A protein surface built mostly from helices, with charged side chains interspersed among aliphatic ones, poses a double chemical problem: a binder must cover the nonpolar patches while compensating the polar groups that it removes from water. The surface studied here belonged to the bacterial urease accessory protein UreF, and the binder was a 118-residue nanobody. Nothing was measured in the laboratory; every structure was predicted, and every effect was judged by computation.

The target sequence was: MDEHEAFLTALQIGDSFFPSGAFAYSSGLETYVFDGRVADRVSLTAFIESYLVGLVARCDLLFVKLSHTASCRPDPDEIGRLDHLLHAMKLPAELRAASMQMGRQFLQAMAGLYPSSVLQSLLRNLEARNLDGHHPVIFGAVCGATGIKTETTLLTYLYSTVSSLVSAGVRLIPLGPSDGQLAINHLKPLIARIAKEAEHLGEEDIAGFAPAVEIRSMQHEHLPVRLFKS

The starting nanobody was: EVQLQESGGGLVQAGGSLRLSCAASGSSSDFLTMGWYRQAPGKQREVVAVILSTGETEYVDSVKGRFTISRDNAKNTVYLQMNSLKPEDTAVYYCNVIRYSIRLGSEWGKGTLVTVSS

Computed backbone of the complex, before any changes:
């Protein structure tokens, strides 16, 4: 794939119209909206900042990067290992289910667009239950297999995440389309910085449960606890 | 590691004013959004005010026009000016900061009690 086609593919993948499934349900955004904690563009922007720095940058994005590297070698056993590792790390069952649904939908869409033996092999392994099919691992593997470079893969994943959350926010809160664009524009420097730093990180940098506990508490009604429970 | 130090709470009569501050200590860090939250006895913690790194702010409706959030990025400090205090503002007030770090994303202070007497 030439550089221009890879860029256009990244634009297609990052578009809010690309099939992404029930992402909004897995983020906890609906709970925060019902609680009145997210009610306008500023609070929506703050929610997305917390989600990016607390969950995505520390876990999911690193799996995207590692899976992308494994796909470029290629190393299908490493892709499978990363997939199962992420499965074990996604303790809330609702997050696991959403991640696997999104991964399946993404792989099916991309396999329909690109004649690739790598994508068909991934799809066969998913159908055979040899993969759990978590979206970050699948996303990285597909981008690597289609020739999208590491930096573009990370930026596209982050942008797609932000775009999906903003789209959900516009549906859940009385925001206009200009408010969504203002939120995205505010977040671009953070997206760029997270992607740049992630290029130099490895598996040893994946955060444990201490940072993830804070994010899960923010996504849940257990915030009355001084430390996010009771 | 980031530690948050809140100050400015206390007892005040209705109609009075207090100014809360929360300084983030530790190594240099990129703080994103800062905010003030409160928790009254028997109630859930609620957002009071939020300020983005750009200075844009939002407030819960019950404090609009009475409370003002501000920040000093050079000192990594967020402030809450609370005017025209009412007994229903009685709560433990917590500061929250969101910062980008591989190890930490969101930090909470220990809280400072504000009591508004009639």
């Amino acid at each position: 794939m030439d550089e221009h086609e890879a860029f256009l593919t990244a634009l297609q993948i990052g578009d809010s119209f690309f099939p992404s499934g029930a992402f909004a349900y897995s983020s906890g955004l609906e709970t925060y909206v019902f609680d009145g904690r997210v009610a306008d563009r500023v609070s929506l922007t703050a929610f997305i900042e917390s989600y990016l720095v607390g969950l995505v940058a520390r876990c999911d994005l690193l799996f995207v990067k590692l899976s992308h590297t494994a796909s470029c070698r290629p190393d299908p056993d490493e892709i499978g290992r990363l997939d199962h590792l992420l499965h074990a790390m996604k303790l809330p069952a609702e997050l696991r289910a959403a991640s696997m649904q999104m991964g399946r939908q993404f792989l099916q869409a991309m396999a329909g667009l690109y004649p690739s033996s790598v994508l068909q092999s991934l799809l066969r392994n998913l159908e055979a239950r040899n993969l759990d099919g978590h979206h970050p691992v699948i996303f990285g593997a597909v981008c690597g297999a289609t020739g999208i470079k590491t930096e573009t893969t990370l930026l596209t994943y982050l942008y797609s995440t932000v775009s999906s959350l903003v789209s959900a926010g516009v549906r859940l809160i009385p925001l206009g389309p200009s408010d969504g664009q203002l939120a995205i524009n505010h977040l671009k420097p953070l997206i760029a910085r997270i992607a740049k730093e992630a290029e130099h990180l490895g598996e040893e940098d994946i955060a444990g449960f201490a940072p993830a506990v804070e994010i899960r508490s923010m996504q849940h009604e257990h915030l009355p606890v001084r430390l996010f429970k009771s | 590691e980031v530690q948050l130090q809140e100050s400015g709470g206390g007892l005040v009569q209705a109609g009075g004013s207090l100014r809360l501050s929360c300084a983030a200590s530790g190594s240099s860090s990129d703080f994103l959004t800062m905010g003030w939250y409160r928790q009254a006895p028997g109630k859930q913690r609620e957002v009071v005010a939020v300020i983005l790194s750009t200075g844009e702010t939002e407030y819960v409706d019950s404090v609009k026009g009475r409370f003002t959030i501000s920040r000093d990025n050079a000192k990594n400090t967020v402030y809450l000016q609370m005017n025209s205090l009412k007994p229903e503002d009685t709560a433990v007030y917590y500061c929250n900061v969101i910062r980008y770090s591989i190890r930490l994303g969101s930090e909470w202070g220990k809280g400072t009690l504000v009591t508004v007497s009639s």

Residues were numbered sequentially along each chain, without an antibody numbering scheme. In the starting model, CDR1 lay against target A46, E49, L190 and R193, and CDR2 met target D40, R41, V42, T45 and H186. CDR3 stretched from target E49 and S50 towards R58, E197 and L201. Each trial applied one or more swaps to the best design so far, termed the reference, and was compared with it.

Trial 1, L52->W in CDR2, was predicted to bind far worse. The leucine had rested against target V42, T45 and H186, whereas the tryptophan variant could not be placed reliably on UreF. The indole was plausibly too large for this partly nonpolar patch.

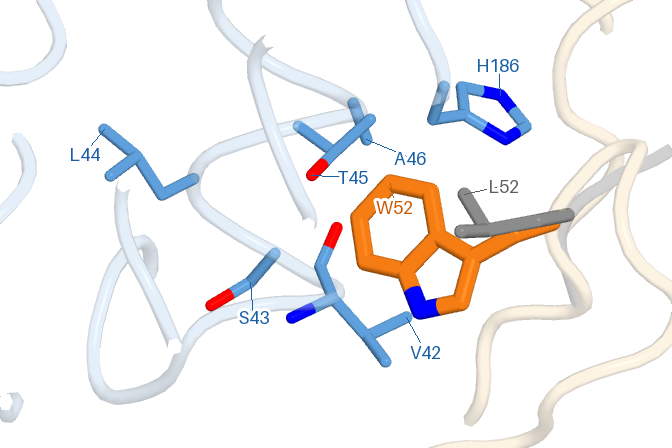
L52->W is laid onto the reference pose near target V42, T45 and H186, with the old side chain gray, the new one orange and target residues blue. Each close-up shows one of several predicted models, with close polar atoms joined by dashes; the discussion ignores those that don't recur across predictions.

In trial 2, L52->G was expected to hurt greatly. Glycine left no side chain to cover target V42, T45 and H186, and no dependable binding geometry emerged. Losses with both a larger and a smaller residue suggested that this position needed roughly the volume of leucine, which was retained.

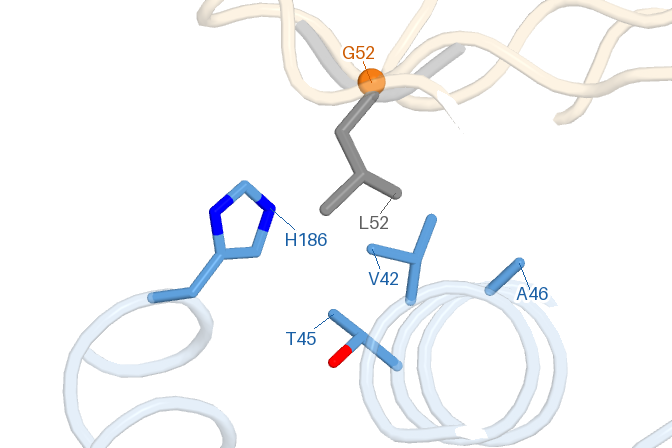
L52->G is superposed on the reference pose beside target V42, T45, A46 and H186.

Trial 3 introduced Y100->F in CDR3, and predicted binding was much worse. The tyrosine had contacted target V53, L190, R193, I194 and E197, forming a hydrogen bond to the glutamate. Removing only its hydroxyl left the docking uncertain, which implied that this polar group helped to locate the loop. The starting design remained the reference.

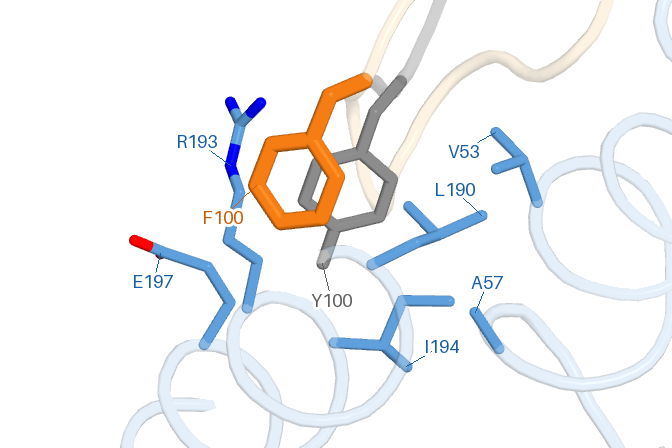
Y100->F is shown among target V53, L190, R193, I194 and E197.

With E58->H in CDR2, trial 4 was predicted to bind far better. The glutamate had touched target D40 and V42, bringing two negative charges together. Histidine kept both neighbours, reached target S43 and hydrogen-bonded to D40, probably turning a repulsion into an attraction. Elsewhere, binder I98 gained contact with target V53, while binder I102 and R103 lost their backbone hydrogen bonds to target R58. The swap was carried forward.

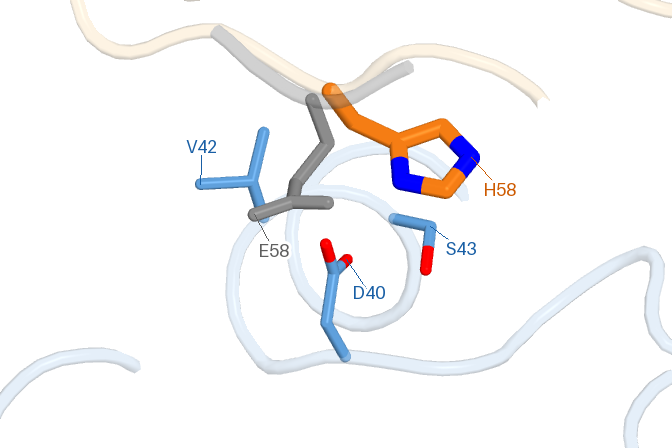
E58->H is shown with target D40, V42 and S43.

The swap in trial 5, T33->H in CDR1, was expected to help. Threonine had hydrogen-bonded to target E49 through both backbone and side chain; histidine bonded to target E49 and S50 and lay against A46. Bridging two polar neighbours may have supplied the gain, although the whole binder also moved. Binder R103 recovered its backbone bond to target R58 but lost a salt bridge to D205, and binder I98 and I102 drew away from target V53 and A57, respectively. This design became the reference.

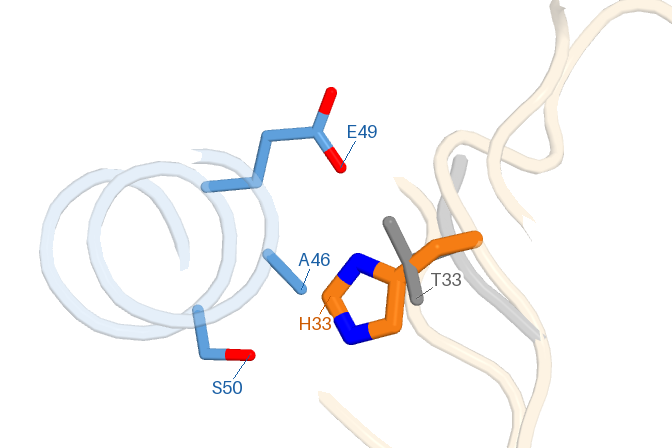
T33->H appears beside target A46, E49 and S50.

Trial 6 combined D30->I + I98->D + Y100->L and was predicted to bind far worse. In the reference, binder D30 formed a salt bridge with target R193, binder I98 touched target S50, and binder Y100 hydrogen-bonded to target R193 and E197. The variant had no credible placement and was discarded. Removing two polar side chains and introducing an acid near target E49 could all have contributed, but the effects were inseparable.

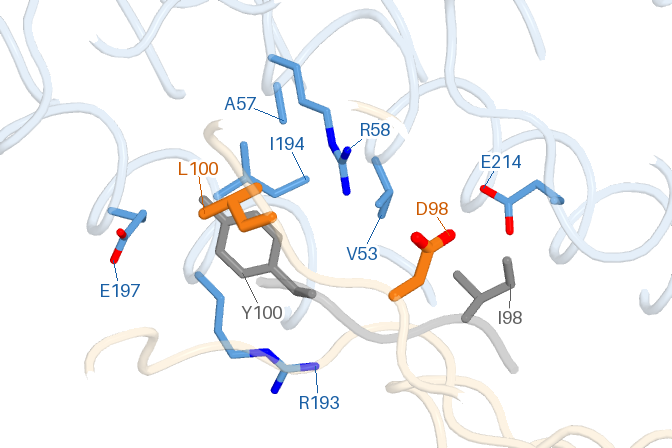
Y100->L + I98->D is shown with target V53, A57, R58, R193, I194 and E197.

For H33->Y, in trial 7, the prediction was much worse binding. Histidine had fitted against target A46 while bonding to E49 and S50, but tyrosine yielded no trustworthy complex. Since both threonine and histidine had been accommodated, the longer phenol probably overshot these partners or crowded the helix. Binder H33 stayed.

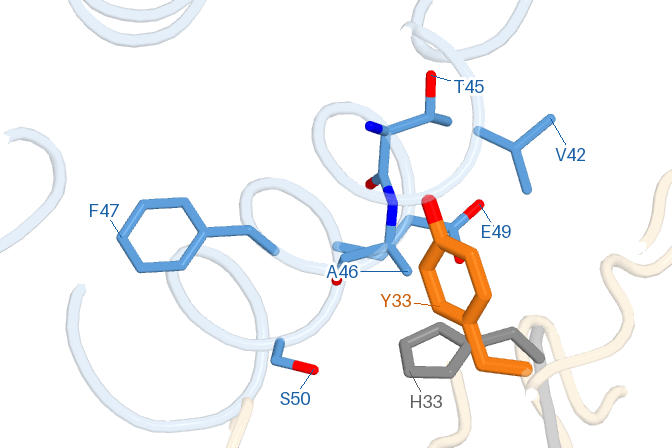
H33->Y is laid onto the reference pose near target T45, A46, E49 and S50.

Trial 8, R103->L in CDR3, was expected to hurt and was not adopted. The backbone hydrogen bond to target R58 survived, as such bonds need no particular side chain, while binder Y100 lost contact with target V53. These small changes did not clearly explain the decline.

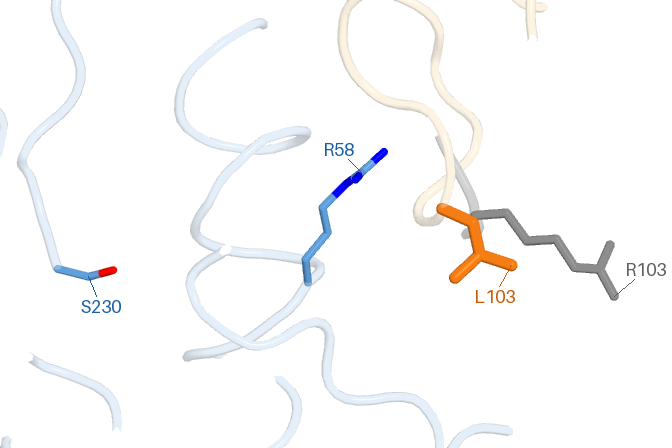
R103->L is drawn with target R58 and S230.

In trial 9, H58->R + Y100->F + I102->E was predicted to bind far worse. The binder shifted, and its new arginine still touched target D40, V42 and S43 but hydrogen-bonded to the backbone of target G36 instead of to D40. Binder F100 kept most of the ring's contacts, losing target V53 and the bonds to R193 and E197. Binder I102 had contacted target L201 and made a backbone bond to target R58, whereas glutamate merely grazed V53. No single swap could be blamed, although Y100->F had already been damaging alone, and the reference stood.

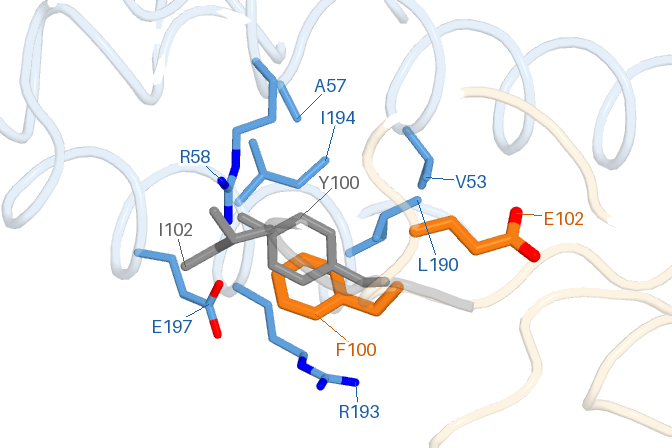
Y100->F + I102->E appears among target V53, R58, L190, R193, I194 and E197.

H58->L, the swap in trial 10, was expected to hurt severely. Histidine had bonded to target D40 while touching V42 and S43; with leucine, the binder's position was unresolved. Avoiding a negative charge here was apparently insufficient, perhaps because covering an aspartate without offering a hydrogen bond is costly.

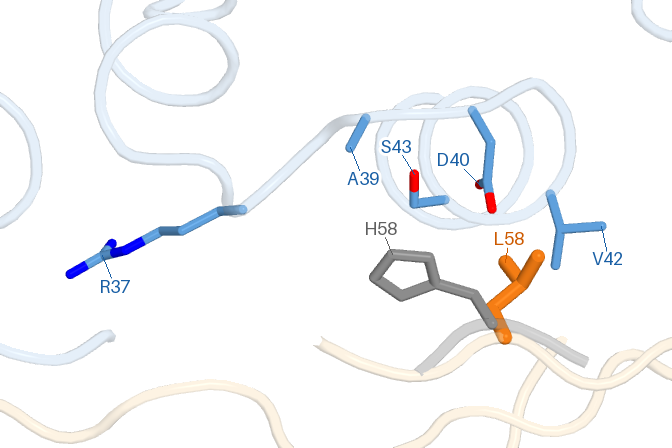
H58->L is superposed on the reference pose near target D40, V42 and S43.

Trial 11 made the swap H58->I, which was also predicted to bind far worse. Isoleucine could not replace the hydrogen bond to target D40, and again no reliable complex resulted. The same outcome from two differently branched side chains pointed to missing polarity as the likely cause, and binder H58 was kept.

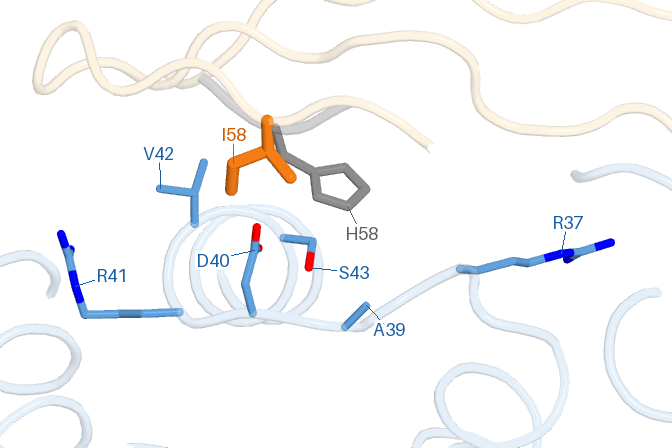
H58->I is laid onto the reference pose beside target D40, R41, V42 and S43.

Trial 12 combined L32->V + R103->L + L104->E and was predicted to bind better. In CDR1, valine preserved the leucine's contacts with target E49 and L190. In CDR3, position 103 exchanged its backbone bond to target R58 for packing against L201 and D205, while position 104 went from brushing target R58 to having no consistent partner. The binder settled differently, bringing its framework R45 against target F228, its V50 against target A46 and its E56 against target V42. Binder D30 lost its salt bridge to target R193, and binder Y100 left target V53 and I194.

Because R103->L alone had been unfavorable, the gain presumably depended on one or both accompanying swaps, possibly through the altered orientation. All three entered the reference.

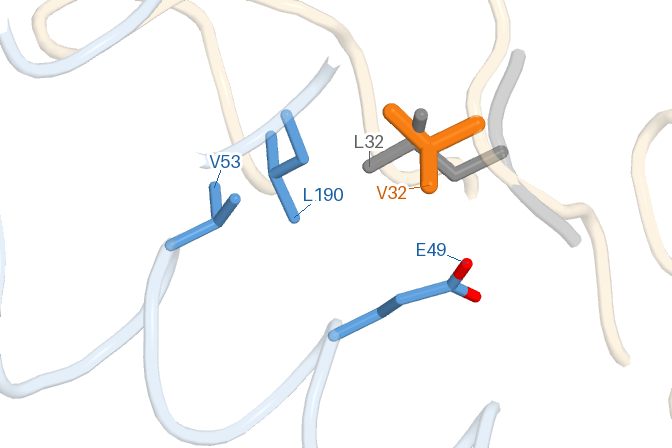
L32->V is shown with target E49, V53 and L190.

In trial 13, T57->A in CDR2 was expected neither to help nor to hurt. Both residues only brushed target V42, suggesting that the threonine hydroxyl contributed little. The reference was unchanged.

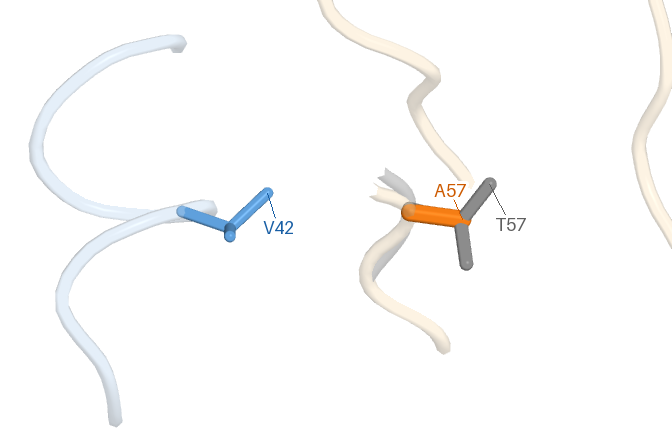
T57->A appears beside target V42.

The design in trial 14, carrying Y100->D, was predicted to bind far worse and was set aside. The tyrosine now lay across target P189, L190 and R193, and the aspartate variant could not be docked with confidence. A short carboxylate probably could not replace that broad ring contact, even with an arginine nearby.

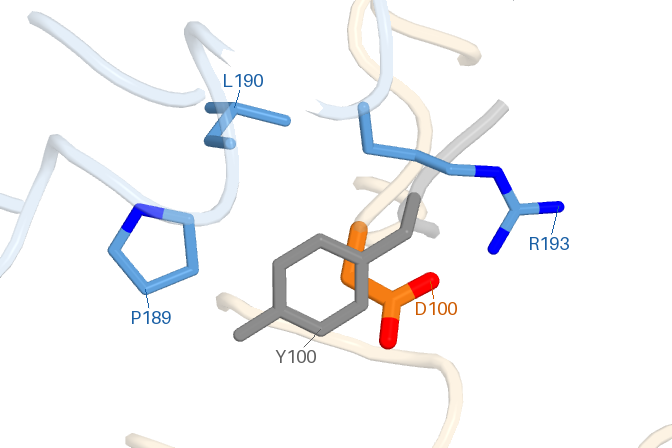
Y100->D is superposed on the reference pose with target P189, L190 and R193.

Trial 15, R99->K in CDR3, left predicted binding about the same and was not carried forward. Arginine had made marginal contact with target V53 and L190, and lysine grazed only V53. The result was consistent with a charge-preserving swap at a peripheral position.

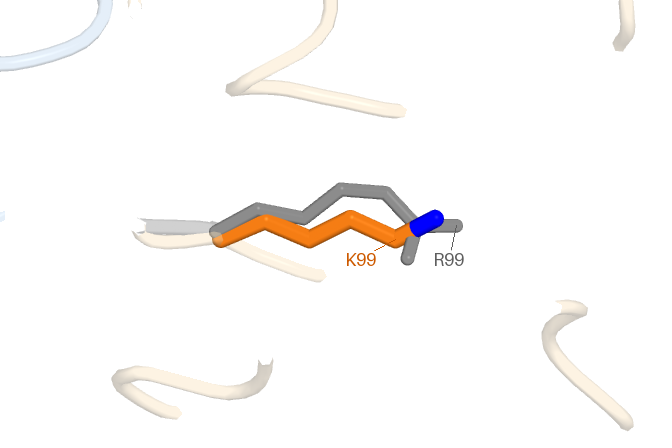
R99->K is shown with no target residue close enough to be drawn.

The best design overall was therefore that of trial 12, which differed from the start by L32->V + T33->H + E58->H + R103->L + L104->E. Its interface was modelled with confidence, and it was predicted to bind far better than the starting nanobody.

Its sequence was: EVQLQESGGGLVQAGGSLRLSCAASGSSSDFVHMGWYRQAPGKQREVVAVILSTGETHYVDSVKGRFTISRDNAKNTVYLQMNSLKPEDTAVYYCNVIRYSILEGSEWGKGTLVTVSS

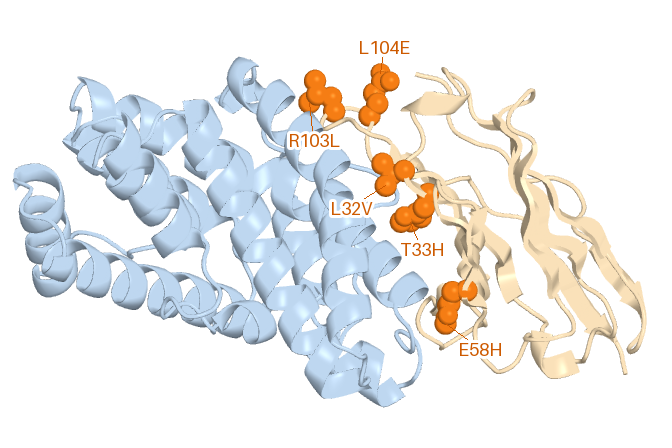
The final complex is shown with the target pale blue, the binder pale orange and side chains that differ from the start as orange spheres.

Taken together, the predictions favored compact hydrogen-bonding residues opposite the acids of UreF: histidine at binder position 58 for target D40, and at position 33 for target E49 and S50. They favored a medium-sized aliphatic residue at binder position 52, against target V42, T45 and H186, and tyrosine at position 100, against target L190 and R193, although its bond to E197 was absent from the final model. Nonpolar binder residues at 102 and 103 covered the region around target L201, with leucine at 103 favored only alongside the swaps at 32 and 104. Binder positions 57 and 99 tolerated the mild changes tried. The choices to avoid were an acidic or purely aliphatic residue at 58, tyrosine at 33, either extreme of size at 52, and removal of the ring or hydroxyl at 100.